Engineer: The target is an NADPH-dependent 7-cyano-7-deazaguanine reductase from the FCB group, possibly a single domain of it: MAADRTDILKTVDNPDRDRDYTISHSTEEFTFLYSLTKQPCFATIDIDYSPAETCIEMMSLKEYLRMYREEAYYFESVTNRLLDDLVSVSAPKEMTVTARFTVRGGISTVVKAKATSD

The starting design is an 85-residue minibinder: GLSREEKEEELDELISALEESMEEDGGREIEIELKGPLPGILMYLKRLSEEETDNPRLYEKFDQFQERVSDDDEFKVSFSLKRKR

This is the structural model for those sequences.
Amino acid sequence: MAADRTDILKTVDNPDRDRDYTISHSTEEFTFLYSLTKQPCFATIDIDYSPAETCIEMMSLKEYLRMYREEAYYFESVTNRLLDDLVSVSAPKEMTVTARFTVRGGISTVVKAKATSD
Amino acid sequence: GLSREEKEEELDELISALEESMEEDGGREIEIELKGPLPGILMYLKRLSEEETDNPRLYEKFDQFQERVSDDDEFKVSFSLKRKR
């Protein structure tokens, strides 16, 4: 189901918008399908951001991440998609998504993508 | 065959060429780190060069290098991309 993914993500007002601080979320059970093999891939995803007007709502974030289970990506593609979607709904001062993919074929892969507001 | 140092030097040279081939104005930078046996690392880099560059000589150089390596020594590489097509 290739539904509009950003409709799932919700935000809440940032109660401390006058302060500079970082919010960090981590999940160790992110899964998707690897594009070449269509086999399940697993990753630890770290999301680190400095909120501006809003913060990402946690329950919607969990549901958003779960939607990847049946979608196929390359490692760099899924990392960029995560960053793009989260930035588009939360408009943070900056955000970094770090994906640490489970070892496959003897290879350990880490992809880090970052966005900074103008 | 090639010594570890020769493998590292050739790998660094090819990765630098890949990074140069992938520079795009306004592109978002992403950092990639790979760790493991050299043949597997080269397979990843070959796919990346094919999908992200219009430089068929770069793909061929990765392919030729891969044909000369067969060991299981562990390597680690880090590099940055500026844009995907």

Where does it sit?

Analyst: Every structure and binding change here is a computational prediction, not an observation. The binder's first strand pairs with a target strand, making backbone hydrogen bonds to Ser108, Val110 and Lys112. Its second helix lies against the target's Tyr74 and Glu76, and Arg28 reaches the target's Leu83 and Asp84. Each mutant is compared with the template, the best design so far.

Engineer: What does E29Q/E33P/E51K do?

Analyst: Predicted binding is much weaker, with no reliable pose. Binder Glu33 makes a backbone hydrogen bond with target Val110. Proline has no amide hydrogen and fits strands poorly, so it is a likely culprit, though replacing Glu51 also removes a partner for target Tyr74.

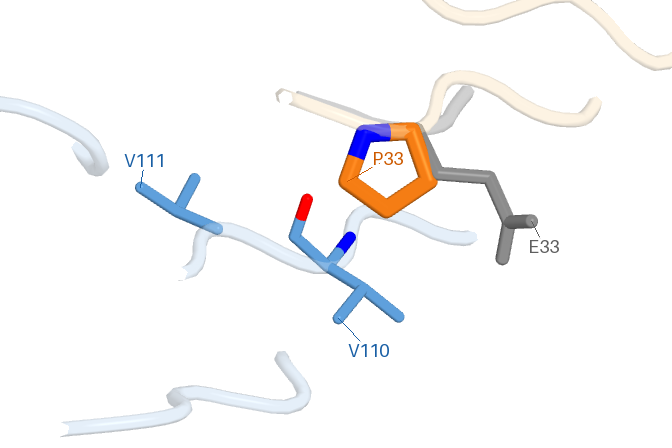
E33P near target Val110 and Val111, with the mutant overlaid on the template's pose; old side chains are gray, new ones orange and target residues blue. Throughout, dashed lines are the polar contacts of just the one model drawn; the text goes by what most predictions agree on, which may be fewer bonds.

Engineer: And E29T/K35E/E52Y?

Analyst: Predicted binding is stronger, so this becomes the template. Thr29, a good strand former, adds a backbone hydrogen bond with target Lys114, while Glu35 keeps the one with Ser108. In the binder's helix, Tyr52 rests against target Glu76, replacing a like charge. Extended pairing and reduced repulsion probably outweigh lost packing against target Leu83 and Tyr74.

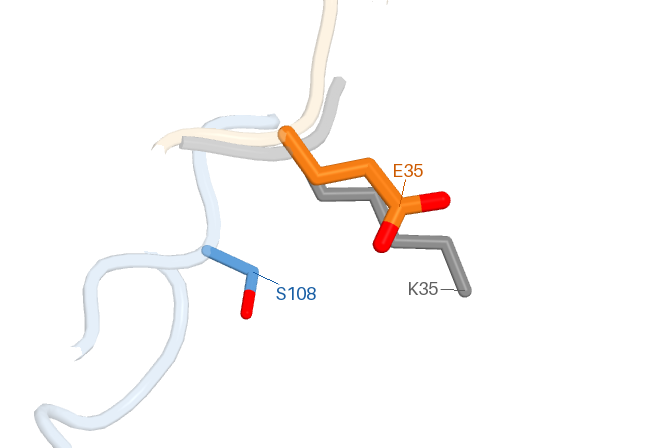
K35E beside target Ser108.

Engineer: What about L11A/R28F/I30L?

Analyst: These edits strengthen predicted binding and carry forward. Phe28 trades a salt bridge with target Asp84 for contact with Leu83, still touching Ala115. Position 30 shifts from target Asn80 to Glu76, Val111 and Ala113. Both plausibly cover the hydrophobic patch between the target's helix and strand better. Binder Tyr52 also gains a hydrogen bond to Glu76, while position 11 makes no lasting contact.

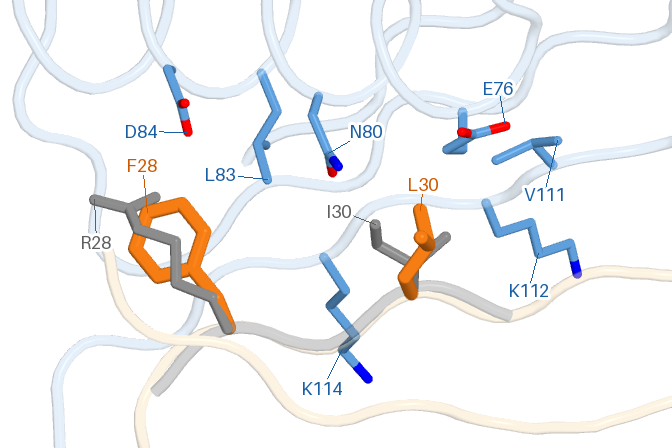
I30L and R28F among target Glu76, Leu83, Asp84 and Val111.

Engineer: How does E24G/G27K/P56K fare?

Analyst: It gives stronger predicted binding and is the new template. In the loop before the binder's first strand, Lys27 keeps glycine's backbone hydrogen bond with target Thr116 and adds a salt bridge to Asp118. That may explain the gain, although positions 24 and 56, without steady target contacts, could act indirectly.

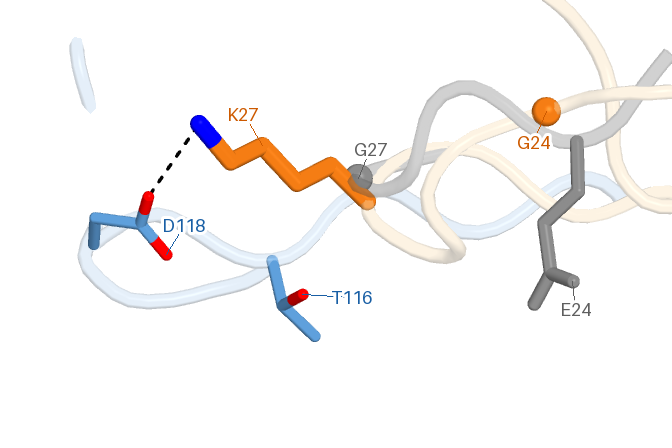
G27K and E24G, with target Thr116 and Asp118.

Engineer: What happens with F28D/E35R/Y44K?

Analyst: Predicted binding is far weaker. Asp28 loses target Leu83 and puts a charge by the hydrophobic patch. Lys44, in the binder's helix, drops tyrosine's hydrogen bond to target Glu76. Arg35 keeps its backbone pairing, so I suspect the other edits more.

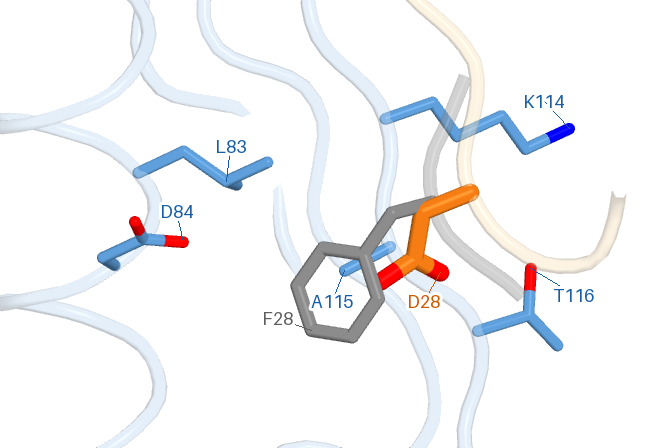
F28D near target Leu83, Asp84 and Ala115.

Engineer: And K27M/L30V/Y44K?

Analyst: The prediction is much weaker binding. Met27 cannot form the salt bridge with target Asp118, and the shorter Val30 only grazes the patch leucine fills. Lys44 leans on target Ile107 and leaves Glu76, despite their opposite charges.

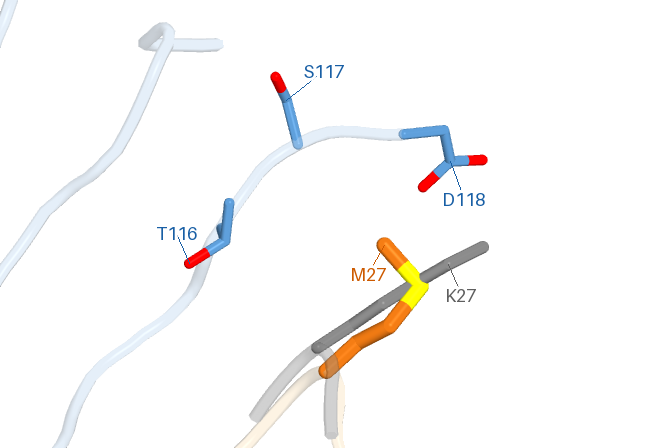
K27M alongside target Thr116, Ser117 and Asp118.

Engineer: What about I41T/Y44F/R47K, all in the second helix?

Analyst: Binding is predicted to be far weaker, and no dependable pose emerges. Ile41 only brushes target Ile107, but Tyr44 and Arg47 both hold target Glu76. Phenylalanine lacks the hydroxyl, and lysine lacks arginine's flat, branched tip, so these conservative edits may undo that grip.

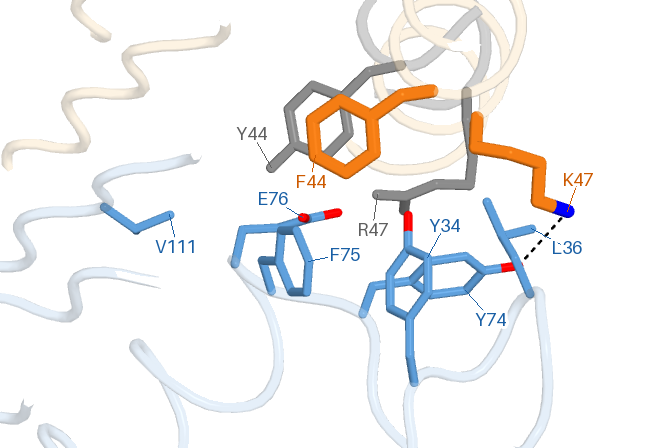
R47K and Y44F around target Tyr74, Phe75 and Glu76.

Engineer: How about K27L/L34V/R47N?

Analyst: Predicted binding weakens sharply. Leu27 still touches target Asp118 but has no charge to pair with it. Val34 hardly reaches target Ile107 and Thr109, where leucine sits snugly. Asn47 loses arginine's contact with Tyr74 and its salt bridge to Glu76. Any of these could contribute.

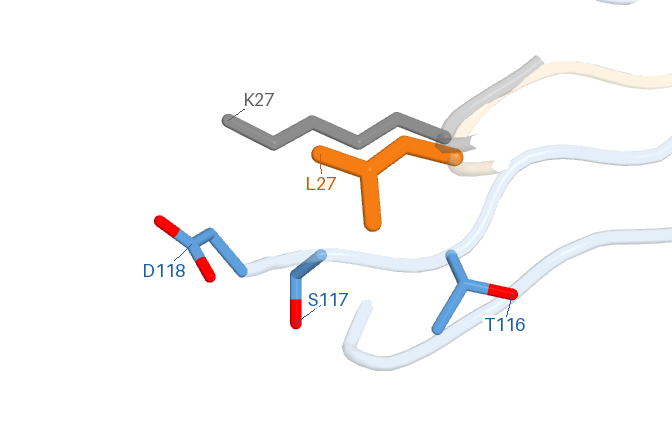
K27L next to target Thr116 and Asp118.

Engineer: And L34M/R47W/L48P?

Analyst: Predicted binding is much weaker, without a trustworthy pose. Proline probably disrupts the binder's helix where Leu48 meets target Glu76, and Trp47 cannot make a salt bridge. That leaves methionine's effect in the strand unclear.

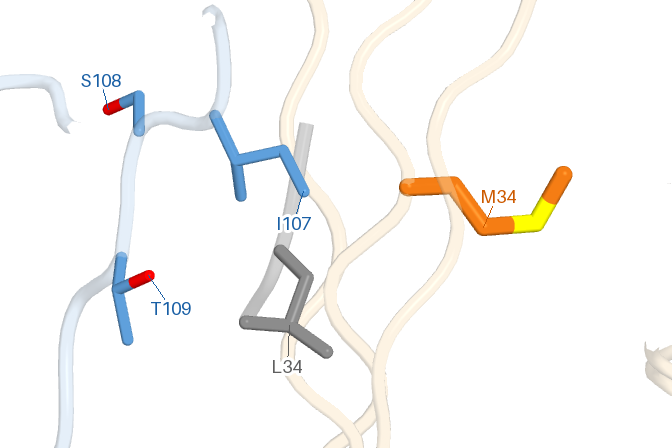
L34M by target Ile107 and Thr109, with the mutant overlaid on the template's pose.

Engineer: What does L30N/R47Q/Y52F give?

Analyst: Far weaker predicted binding. Asn30 hydrogen-bonds to target Asn80 but abandons Val111 and Ala113. Gln47 loses the salt bridge to target Glu76, and Phe52 loses the hydrogen bond to it. The new polar contact apparently cannot offset all that.

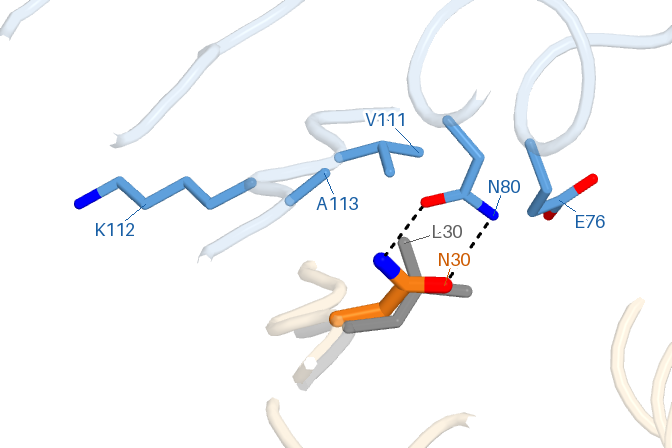
L30N among target Glu76, Asn80, Val111 and Ala113.

Engineer: What about E33R/L34Q/E35I, along the first strand?

Analyst: Predicted binding comes out much weaker. Backbone pairing survives at 33 and 35, but Arg33 brings positive charge near target Arg100 and Lys112. Gln34 hydrogen-bonds to target Thr109, yet places a polar group by Ile107. Repulsion and poorer hydrophobic matching are plausible causes.

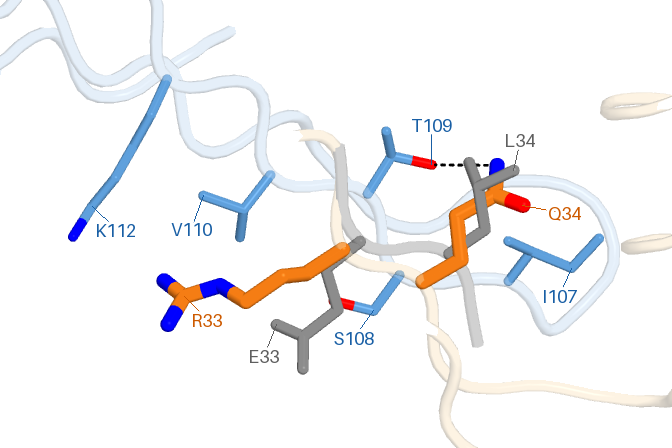
E33R and L34Q facing target Ile107, Thr109, Val110 and Lys112.

Engineer: And T29R/E35S/R83Q?

Analyst: This mutant is predicted to bind far more weakly. The binder shifts: positions 29 and 35 leave target Lys114 and Ser108 for another strand, around Thr22, Thr27 and Glu29. On the binder's second strand, Gln83 loses arginine's hydrogen bond to target Asn80 and salt bridge to Asp84. Which edit drives the move is unclear.

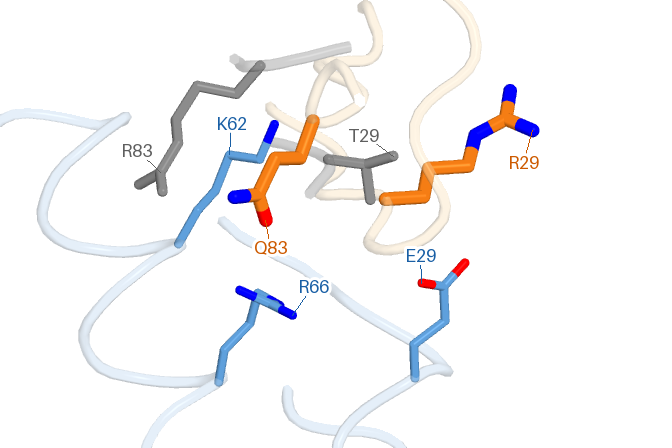
T29R and R83Q with target Glu29, Lys62 and Arg66, the template overlaid on the mutant's pose.

Engineer: How does L30F/E31T/L34K do?

Analyst: Predicted binding is much weaker, and the binder cannot be placed with confidence. Phe30 may be too bulky beside target Val111 and Ala113, while Lys34 would bring charge against Ile107. Position 31 pairs with target Lys112 through its backbone, which threonine should allow.

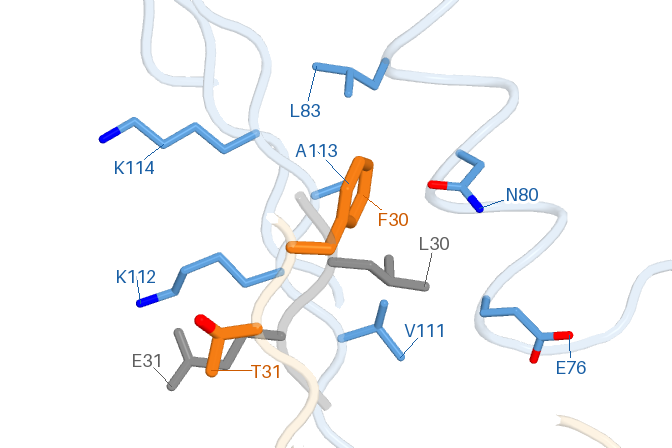
L30F and E31T near target Val111, Lys112 and Ala113, with the mutant overlaid on the template's pose.

Engineer: What about K27Y/L30G/R83K?

Analyst: Again, predicted binding is far weaker. Tyr27 loses target Thr116 and Asp118, and Gly30 has no side chain to fill the patch. Lys83 keeps the salt bridge to target Asp84 but lets go of Asn80.

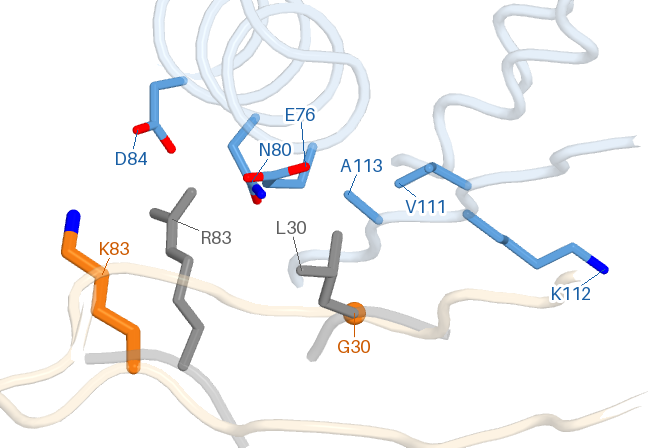
L30G and R83K with target Asn80, Asp84, Val111 and Ala113.

Engineer: And K27R/F28H/I32F?

Analyst: Predicted binding is about the same, so the template stays. Arg27 preserves the salt bridge to target Asp118 and adds a hydrogen bond to Thr116's backbone. Phe32 keeps target Val111 and reaches Glu76. However, His28 loses target Leu83, and binder Leu30 slips off Val111 and Glu76. Gains and losses may cancel.

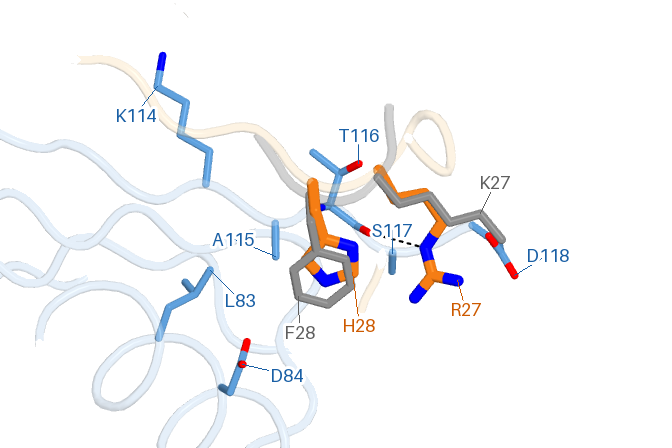
K27R and F28H near target Leu83, Ala115, Thr116 and Asp118.

Engineer: What does K27N/F28R/L30Q do?

Analyst: Predicted binding is weaker. Asn27 makes a hydrogen bond to target Asp118 in place of the salt bridge, and Arg28 swaps Leu83 for Asp84. Gln30 keeps leucine's contacts and adds hydrogen bonds to target Asn80 and Glu76's backbone. Burying polar groups may cost more than those bonds return.

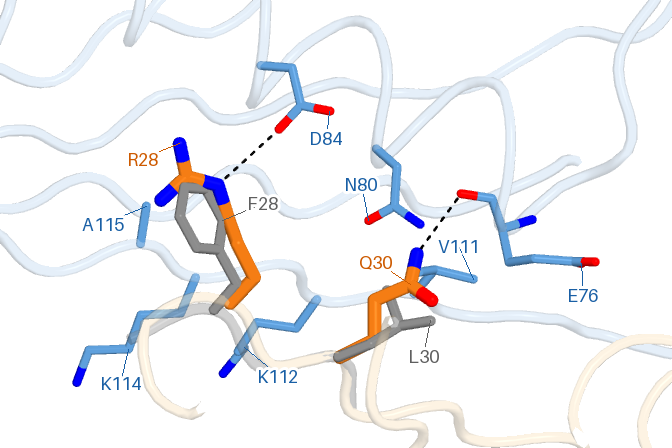
L30Q and F28R among target Glu76, Asn80, Asp84, Val111 and Ala115.

Engineer: Which design is best overall?

Analyst: The template carrying E29T/K35E/E52Y, L11A/R28F/I30L and E24G/G27K/P56K. Its predicted binding is far stronger than the start's, with a confidently modelled interface.

Its sequence is: GLSREEKEEEADELISALEESMEGDGKFTLEIELEGPLPGILMYLKRLSEEYTDNKRLYEKFDQFQERVSDDDEFKVSFSLKRKR

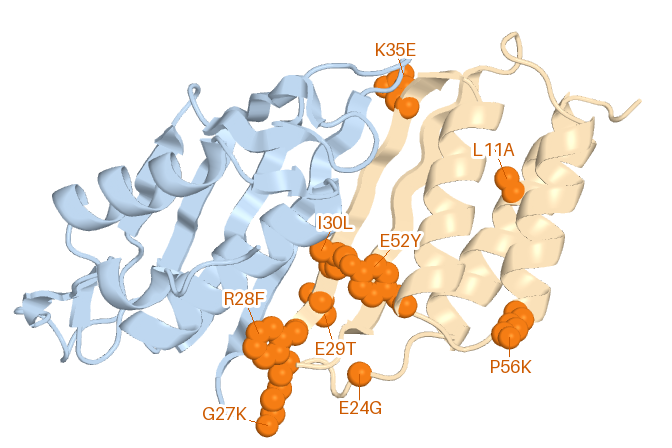
The whole final complex, with the target pale blue, the binder pale orange and side chains that differ from the start as orange spheres.

Engineer: So what does this target want from a binder?

Analyst: The edits come in groups, so individual preferences are inferences. The predictions favor a strand whose backbone at 29, 31, 33 and 35 pairs with the target from Lys114 to Ser108. Hydrophobic side chains alternate with these: Phe28 over target Leu83 and Ala115, Leu30 and Ile32 over Val111, and Leu34 over Ile107 and Thr109.

They also favor binder partners for the target's acids: lysine or arginine at 27 for Asp118, Arg83 for Asp84 and nearby Asn80, and Tyr44, Arg47 and Tyr52 for Glu76, with Leu48 alongside.

They argue against proline in the contacting strand or helix, smaller or polar side chains at 30 and 34, positive charge at 33, an acid at 28 or 52, and removing the hydroxyls and charge that hold target Glu76.